Reading the interface between a minibinder and a YD repeat protein

The starting design is a 71-residue helical minibinder that lays its first helix across loops of the target, a YD repeat-containing protein from Streptomyces. One end of that helix reaches a target helix, while the binder's second and third helices add loop contacts.

Target sequence: MDVELTYDMLGARLRGIGSAAITYDQLGNRPRTLGSWTLEYDRLGTRLRSVGAAEITYSRWAGLPRTVGQWSCTHSKVASRLLCIGLLELRYDQLGSRVRAIGPLEIFYDRLGSRPHRVRLPGEAEALSDDLLLALFLVLYWQDERAAAAERR

Starting design: MSLMEYVSQMYGAFLYLRRRGRSDEEIFRRLKKYMSKFSPRERRELRRLFFKHSKDRRFRRIVERAMRELR

Folding the sequences together gives this model.
């Protein structure tokens, strides 16, 4: 099955993953909800600390995602690249800059741009499970955060 | 959707595009294209609300340019 990713009026910010809508702060750039899940941030408002009931921890030194709810995250030692969220293995494109798959879920990007527009789940699945929806959102969120950080350099 | 909701979403998109290193010219083109869908009266009210709620000088310059070019 295919699931569409929808964007805001300027084609900039992700506003939906299938039927799961993403809302943002009024007059801000920070996601606040994903479907029925509320996003919470740390006290400074800079680091995502939970999505619904799933709490997110980070490594002290590098600030890399360490756990998501009950899932452990793993990273490559050299590039600090996220490799797995729980049992969901991340696979990257040839250049290693963009995630193209999360376990069974495939991510498709715009032909001329670099933003994801659609994901595909093989077989006769009728909807993304909560686990895949959460993992997909977090992967895209962190990918975007890293891209934004790189642009500031 | 109210005009204030449009203001909120457009400003949020501006913050995102700036954070991603997009040029003023690119942000301007996207904003102008979308603002062209409003009547002149609506665009004046949008400008008023943008300026009431944002002091960001870069954003204000882009909005003023769009207003001039859509006149």
């Amino acid at each position: 099955m295919d699931v569409e990713l929808t964007y805001d009026m300027l084609g900039a910010r992700l506003r939906g993953i299938g039927s799961a809508a993403i809302t943002y702060d009024q007059l801000g750039n920070r996601p606040r909800t994903l479907g029925s899940w509320t996003l919470e941030y740390d006290r400074l408002g800079t680091r995502l600390r939970s999505v619904g009931a799933a709490e997110i921890t980070y490594s002290r030194w590098a600030g890399l995602p360490r756990t998501v709810g009950q899932w452990s995250c793993t990273h490559s030692k050299v590039a600090s690249r996220l490799l797995c969220i729980g049992l969901l293995e991340l696979r990257y494109d040839q250049l290693g800059s963009r995630v193209r798959a999360i376990g069974p879920l495939e991510i498709f990007y715009d032909r001329l741009g670099s933003r994801p527009h659609r994901v595909r789940l093989p077989g006769e699945a009728e909807a993304l499970s909560d686990d895949l929806l959460l993992a997909l959102f977090l992967v895209l969120y962190w990918q975007d955060e890293r891209a934004a950080a790189a642009e500031r350099r | 959707m109210s005009l204030m909701e449009y203001v909120s979403q457009m400003y949020g998109a501006f913050l995102y595009l700036r954070r991603r290193g997009r040029s003023d010219e690119e942000i301007f083109r996207r904003l102008k294209k979308y603002m062209s869908k409003f009547s002149p009266r609506e665009r004046r009210e949008l400008r008023r609300l943008f300026f009431k709620h944002s002091k960001d000088r870069r954003f204000r310059r882009i909005v003023e340019r769009a207003m001039r070019e859509l006149r």

All structures and binding effects here are computed, not measured, and may be mistaken. The site includes the target's exposed Met9 and Leu10, a second loop around its Leu27, and its helical Asp144 and Glu145. Each mutant is built on and compared with the best design so far, the incumbent.

Does tyrosine in place of the binder's Ser8 hurt binding? Yes, predicted binding weakens, so serine stays. Serine hydrogen-bonds to the backbone of target Leu27. A bulky ring may not fit there, but the mutant cannot be placed reliably enough to tell.

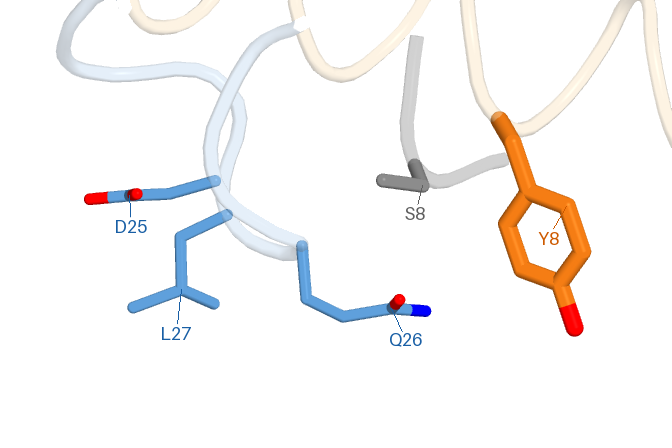
Tyrosine in place of Ser8, with the old side chain gray, the new one orange, and target Asp25, Gln26 and Leu27 blue. Only one of the repeated predictions is pictured each time, with dashes for its possible hydrogen bonds; the description keeps to bonds found in a majority of the models.

Glutamine in place of Arg19: good idea or bad? Neither, really; predicted binding holds about steady, and arginine stays. Arginine forms a salt bridge with target Glu145 and rests against Ala148, but lies near the target's positive Arg152. Glutamine instead hydrogen-bonds to target Asn29, so the gains and losses may cancel.

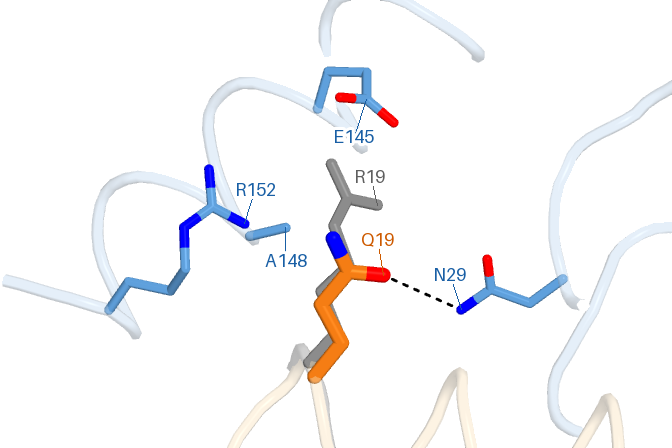
Glutamine in place of Arg19, with target Asn29, Glu145, Ala148 and Arg152.

True or false: isoleucine in place of Met10, with valine in place of Tyr34, would outperform the incumbent? True, it is predicted to bind better, and both mutations are kept. Binder position 10 shifts from target Met9 to Leu10, while valine touches both, as tyrosine did. Compact, branched side chains may suit this hydrophobic pair, though neither mutation can be credited alone.

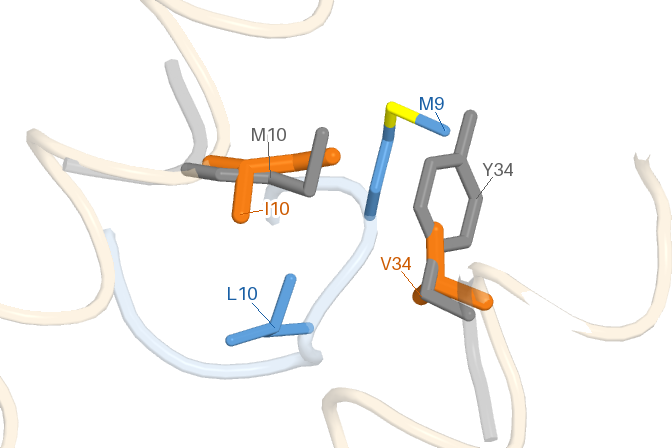
Isoleucine and valine in place of Met10 and Tyr34, with target Met9 and Leu10.

What's the verdict on aspartate in place of Gln9? Very favourable: predicted binding improves greatly, making this the incumbent. Glutamine only grazes the target's Met9, Arg13 and Arg15. Aspartate forms salt bridges with both arginines and hydrogen-bonds to the Met9 backbone, while its own backbone bonds to Arg13. These attractions apparently outweigh repulsion from the target's nearby Asp8.

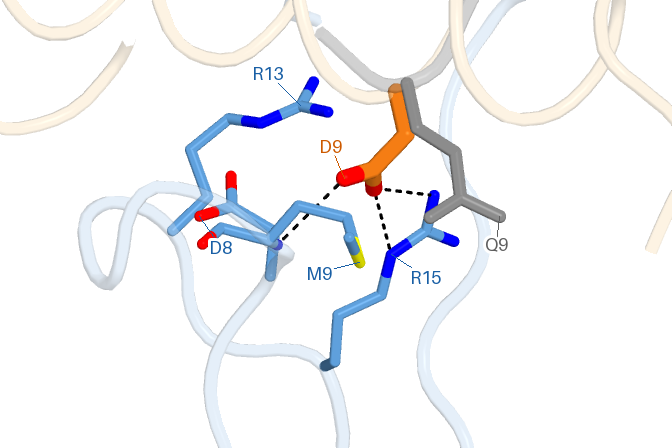
Aspartate in place of Gln9, with target Asp8, Met9, Arg13 and Arg15.

Does aspartate in place of Ser8 hurt binding? Yes, predicted binding falls sharply, and serine stays. The hydrogen bond to target Leu27 disappears, and the binder's Met4, Tyr11 and Leu15 lose their packing against that loop. A negative charge may be unwelcome by a loop that already carries Asp25.

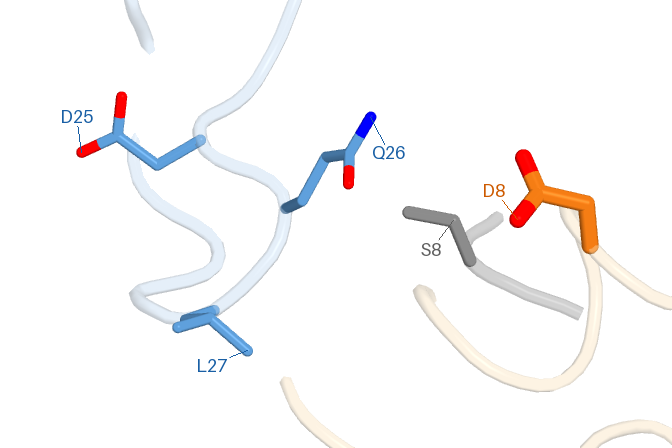
Aspartate in place of Ser8, with target Asp25, Gln26 and Leu27.

Glycine in place of Ala13 and isoleucine in place of Ser54: good idea or bad? Good idea; predicted affinity rises, and both carry forward. Alanine leans on target Leu10, whereas glycine only brushes that loop. Isoleucine grazes target Leu27, where serine had no lasting contact. Losing a methyl group may let the helix settle differently, since the binder's Ser8 switches its hydrogen bond to the backbone of target Gln26, but the contacts leave the gain unexplained.

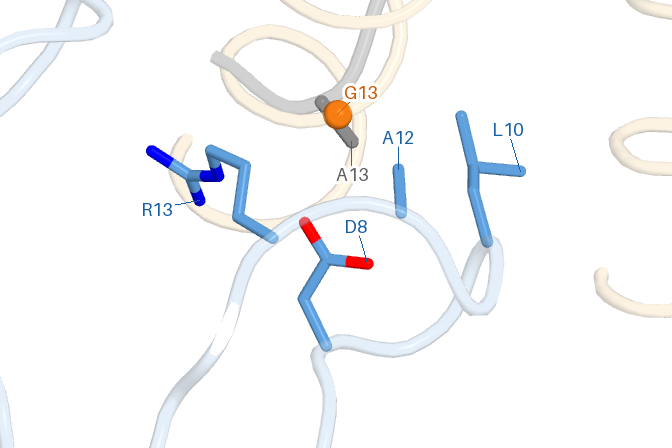
Glycine in place of Ala13, with target Asp8, Leu10, Ala12 and Arg13.

True or false: leucine in place of Met4, with serine in place of Val34, would beat the incumbent? False, it is predicted to bind far worse and is set aside. Position 4 has little contact to lose. Serine trades valine's packing against target Met9 and Leu10 for a hydrogen bond to the Met9 backbone, so lost hydrophobic cover is the likelier cause.

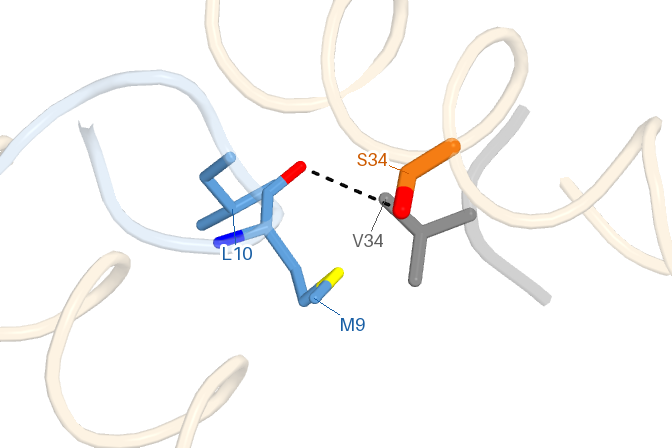
Serine in place of Val34, with target Met9 and Leu10.

What's the verdict on serine in place of Asp9 with alanine in place of Tyr16? Unfavourable, with much weaker predicted binding, so the incumbent stands. Serine keeps the hydrogen bond to target Met9 but loses the salt bridge to Arg15. Alanine still touches target Ala12 and Arg13 but gives up tyrosine's hydrogen bond to Asp144. From this mutant alone, either loss could be responsible.

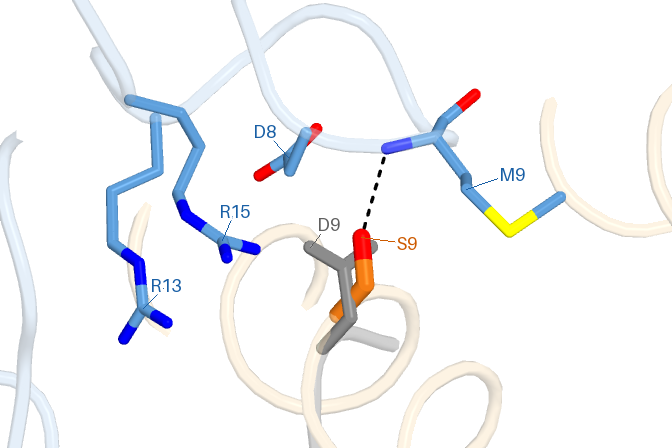
Serine in place of Asp9, with target Asp8, Met9, Arg13 and Arg15.

Does alanine in place of both Asp9 and Gly13 hurt binding? Yes, modelled binding suffers badly, and neither is kept. Position 13 regains its contact with target Leu10, but position 9 loses its salt bridge and hydrogen bonds. The missing carboxylate probably matters, although the restored methyl group may contribute.

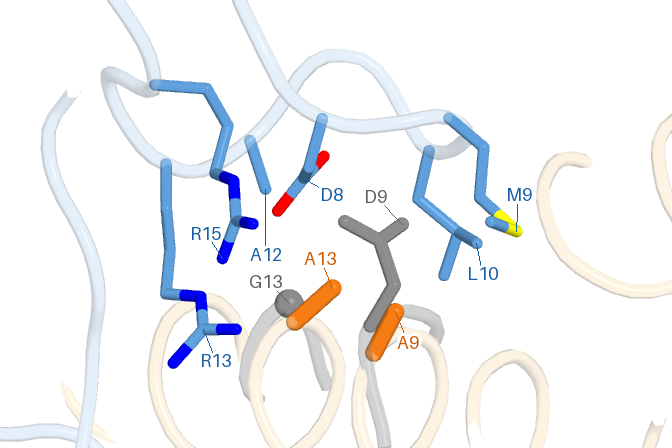
Alanine in place of Asp9 and Gly13, with target Asp8, Met9, Leu10, Ala12, Arg13 and Arg15.

Arginine in place of Leu15 and glutamate in place of Arg19: good idea or bad? Bad idea; predicted binding drops steeply, and both are discarded. Leucine's packing against target Gly28 and Asn29 is lost, as is the salt bridge to target Glu145, and the new side chains hardly reach the surface. Since glutamine was tolerated at 19, the likelier causes are losing leucine or adding an acid near the target's acidic residues.

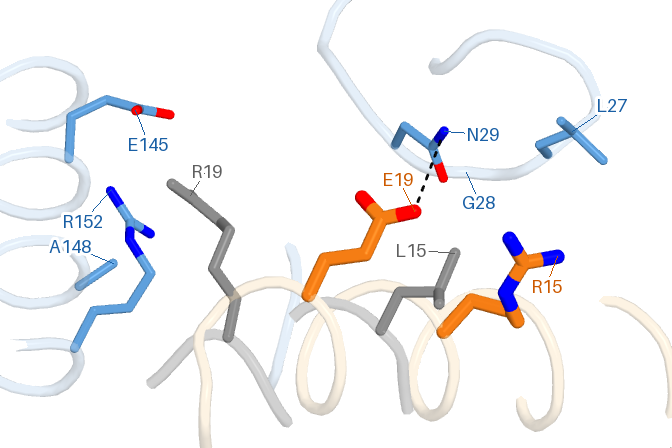
Arginine and glutamate in place of Leu15 and Arg19, with target Leu27, Gly28, Asn29, Glu145, Ala148 and Arg152.

True or false: isoleucine in place of Tyr6, with alanine in place of Tyr16, would outperform the incumbent? True, predicted binding improves, and this mutant takes over. Isoleucine keeps the contact with target Met9. Alanine retains only target Arg13, while the binder's Arg20 gains a hydrogen bond to the backbone of target Ala12. The source of the gain is unclear, but Tyr16 looks dispensable, which points to losing Asp9 as the problem in the earlier serine and alanine pairing.

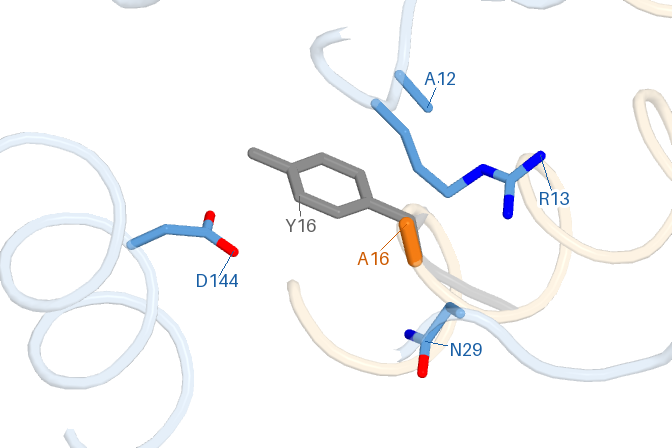
Alanine in place of Tyr16, with target Ala12, Arg13, Asn29 and Asp144.

What's the verdict on proline in place of Ile6? Neutral: predicted binding is essentially unchanged, and isoleucine stays. Proline only skims target Met9, suggesting that close packing here is optional. Proline usually disrupts helices, but may be tolerated this near the start of one.

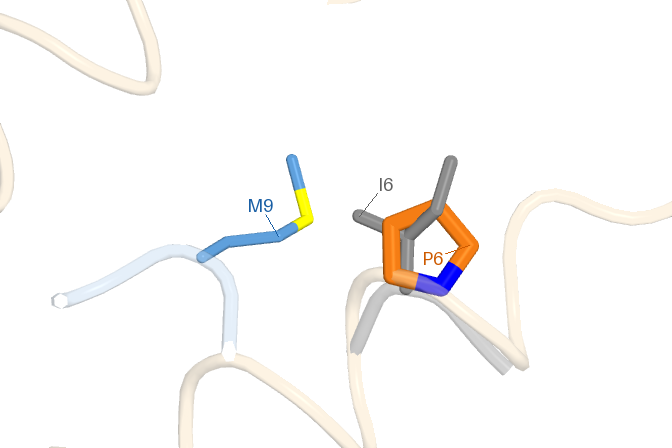
Proline in place of Ile6, with target Met9.

Does alanine in place of Ile10 hurt binding? Yes, the predicted loss is large, so isoleucine remains. It nestles against target Met9 and Leu10, which alanine scarcely reaches. As a lone mutation, this is good evidence that the position needs hydrophobic bulk.

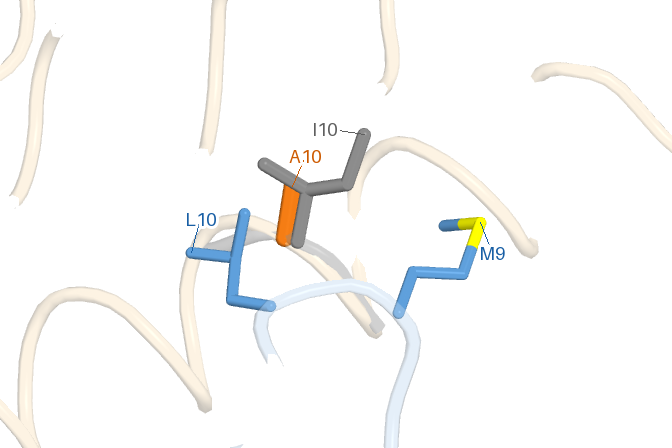
Alanine in place of Ile10, with target Met9 and Leu10.

Aspartate in place of Ser8 and arginine in place of Leu15: good idea or bad? Bad idea; computed affinity plunges, and the incumbent holds. Serine's hydrogen bond to target Gln26 and leucine's packing against target Gly28 and Asn29 give way to hydrogen bonds from both new residues to the target's Leu27 backbone. Those bonds may not repay the cost of stripping water from charged groups.

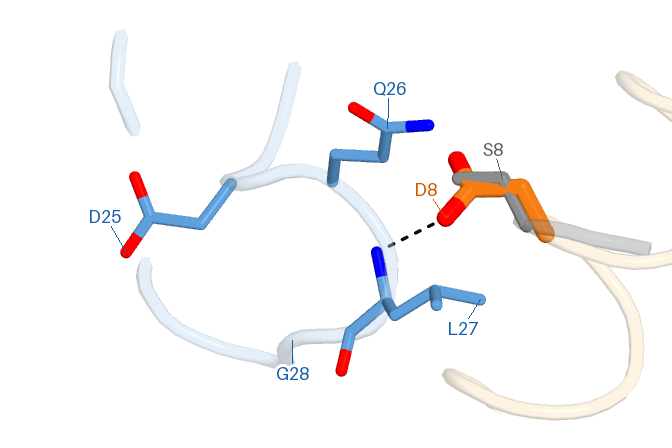
Aspartate in place of Ser8, with target Asp25, Gln26, Leu27 and Gly28.

True or false: alanine in place of Asp9, with glutamine in place of Ile54, would beat the incumbent? False, it is expected to bind far worse and is dropped. Its modelled placement is too uncertain to read contacts from. Still, Ile54 only grazes target Leu27, so removing the partner of target Arg15 is the more plausible cause.

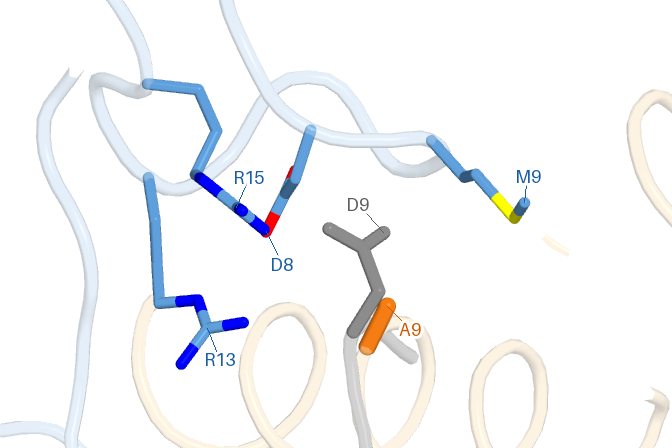
Alanine in place of Asp9, with target Asp8, Met9, Arg13 and Arg15.

What's the verdict on phenylalanine in place of Leu15 with glutamine in place of Leu31? Strongly unfavourable for predicted binding, so both leucines stay. Phenylalanine meets target Asn29 but loses Gly28, and polar glutamine nearly lets go of target Leu10, which Leu31 covers. Poorer packing at either position could explain the drop.

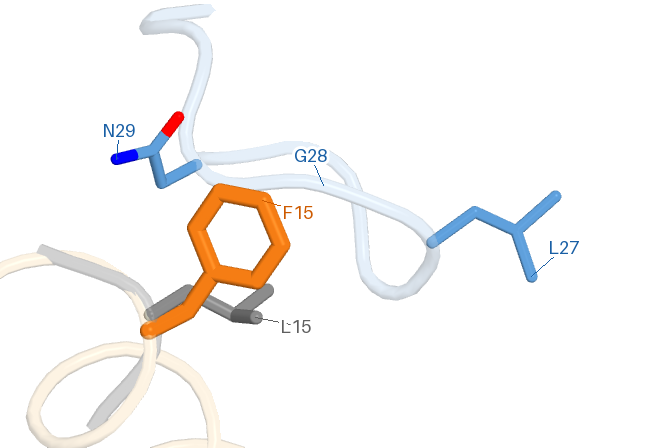
Phenylalanine in place of Leu15, with target Leu27, Gly28 and Asn29.

The best design overall carries Ile6, Asp9, Ile10, Gly13, Ala16, Val34 and Ile54. It is predicted to bind far better than the start, with a confidently modelled interface.

Final design: MSLMEIVSDIYGGFLALRRRGRSDEEIFRRLKKVMSKFSPRERRELRRLFFKHIKDRRFRRIVERAMRELR

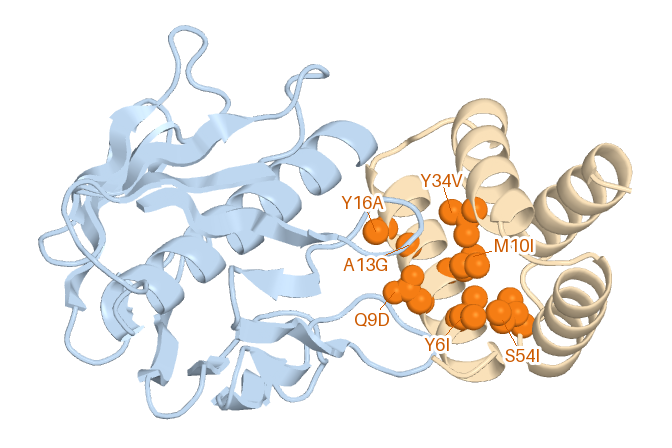
The final complex, with the target pale blue, the binder pale orange, and side chains that differ from the start as orange spheres.

For this target, the predictions favour aspartate at binder position 9, facing target Arg15 and the Met9 backbone. They also favour aliphatic side chains around target Met9 and Leu10, most clearly the binder's Ile10 and probably its Leu31 and Val34. Along the target's Leu27 loop, they prefer a small, neutral serine at 8 and, judging from paired mutations, leucine at 15. Small residues are accommodated at 13 and 16, while 6 and 19 allow some variation. The changes they discourage are removing the acid at 9, shrinking 10 to alanine, placing tyrosine or aspartate at 8 and, less certainly, putting charged or polar side chains at 15, 31 or 34.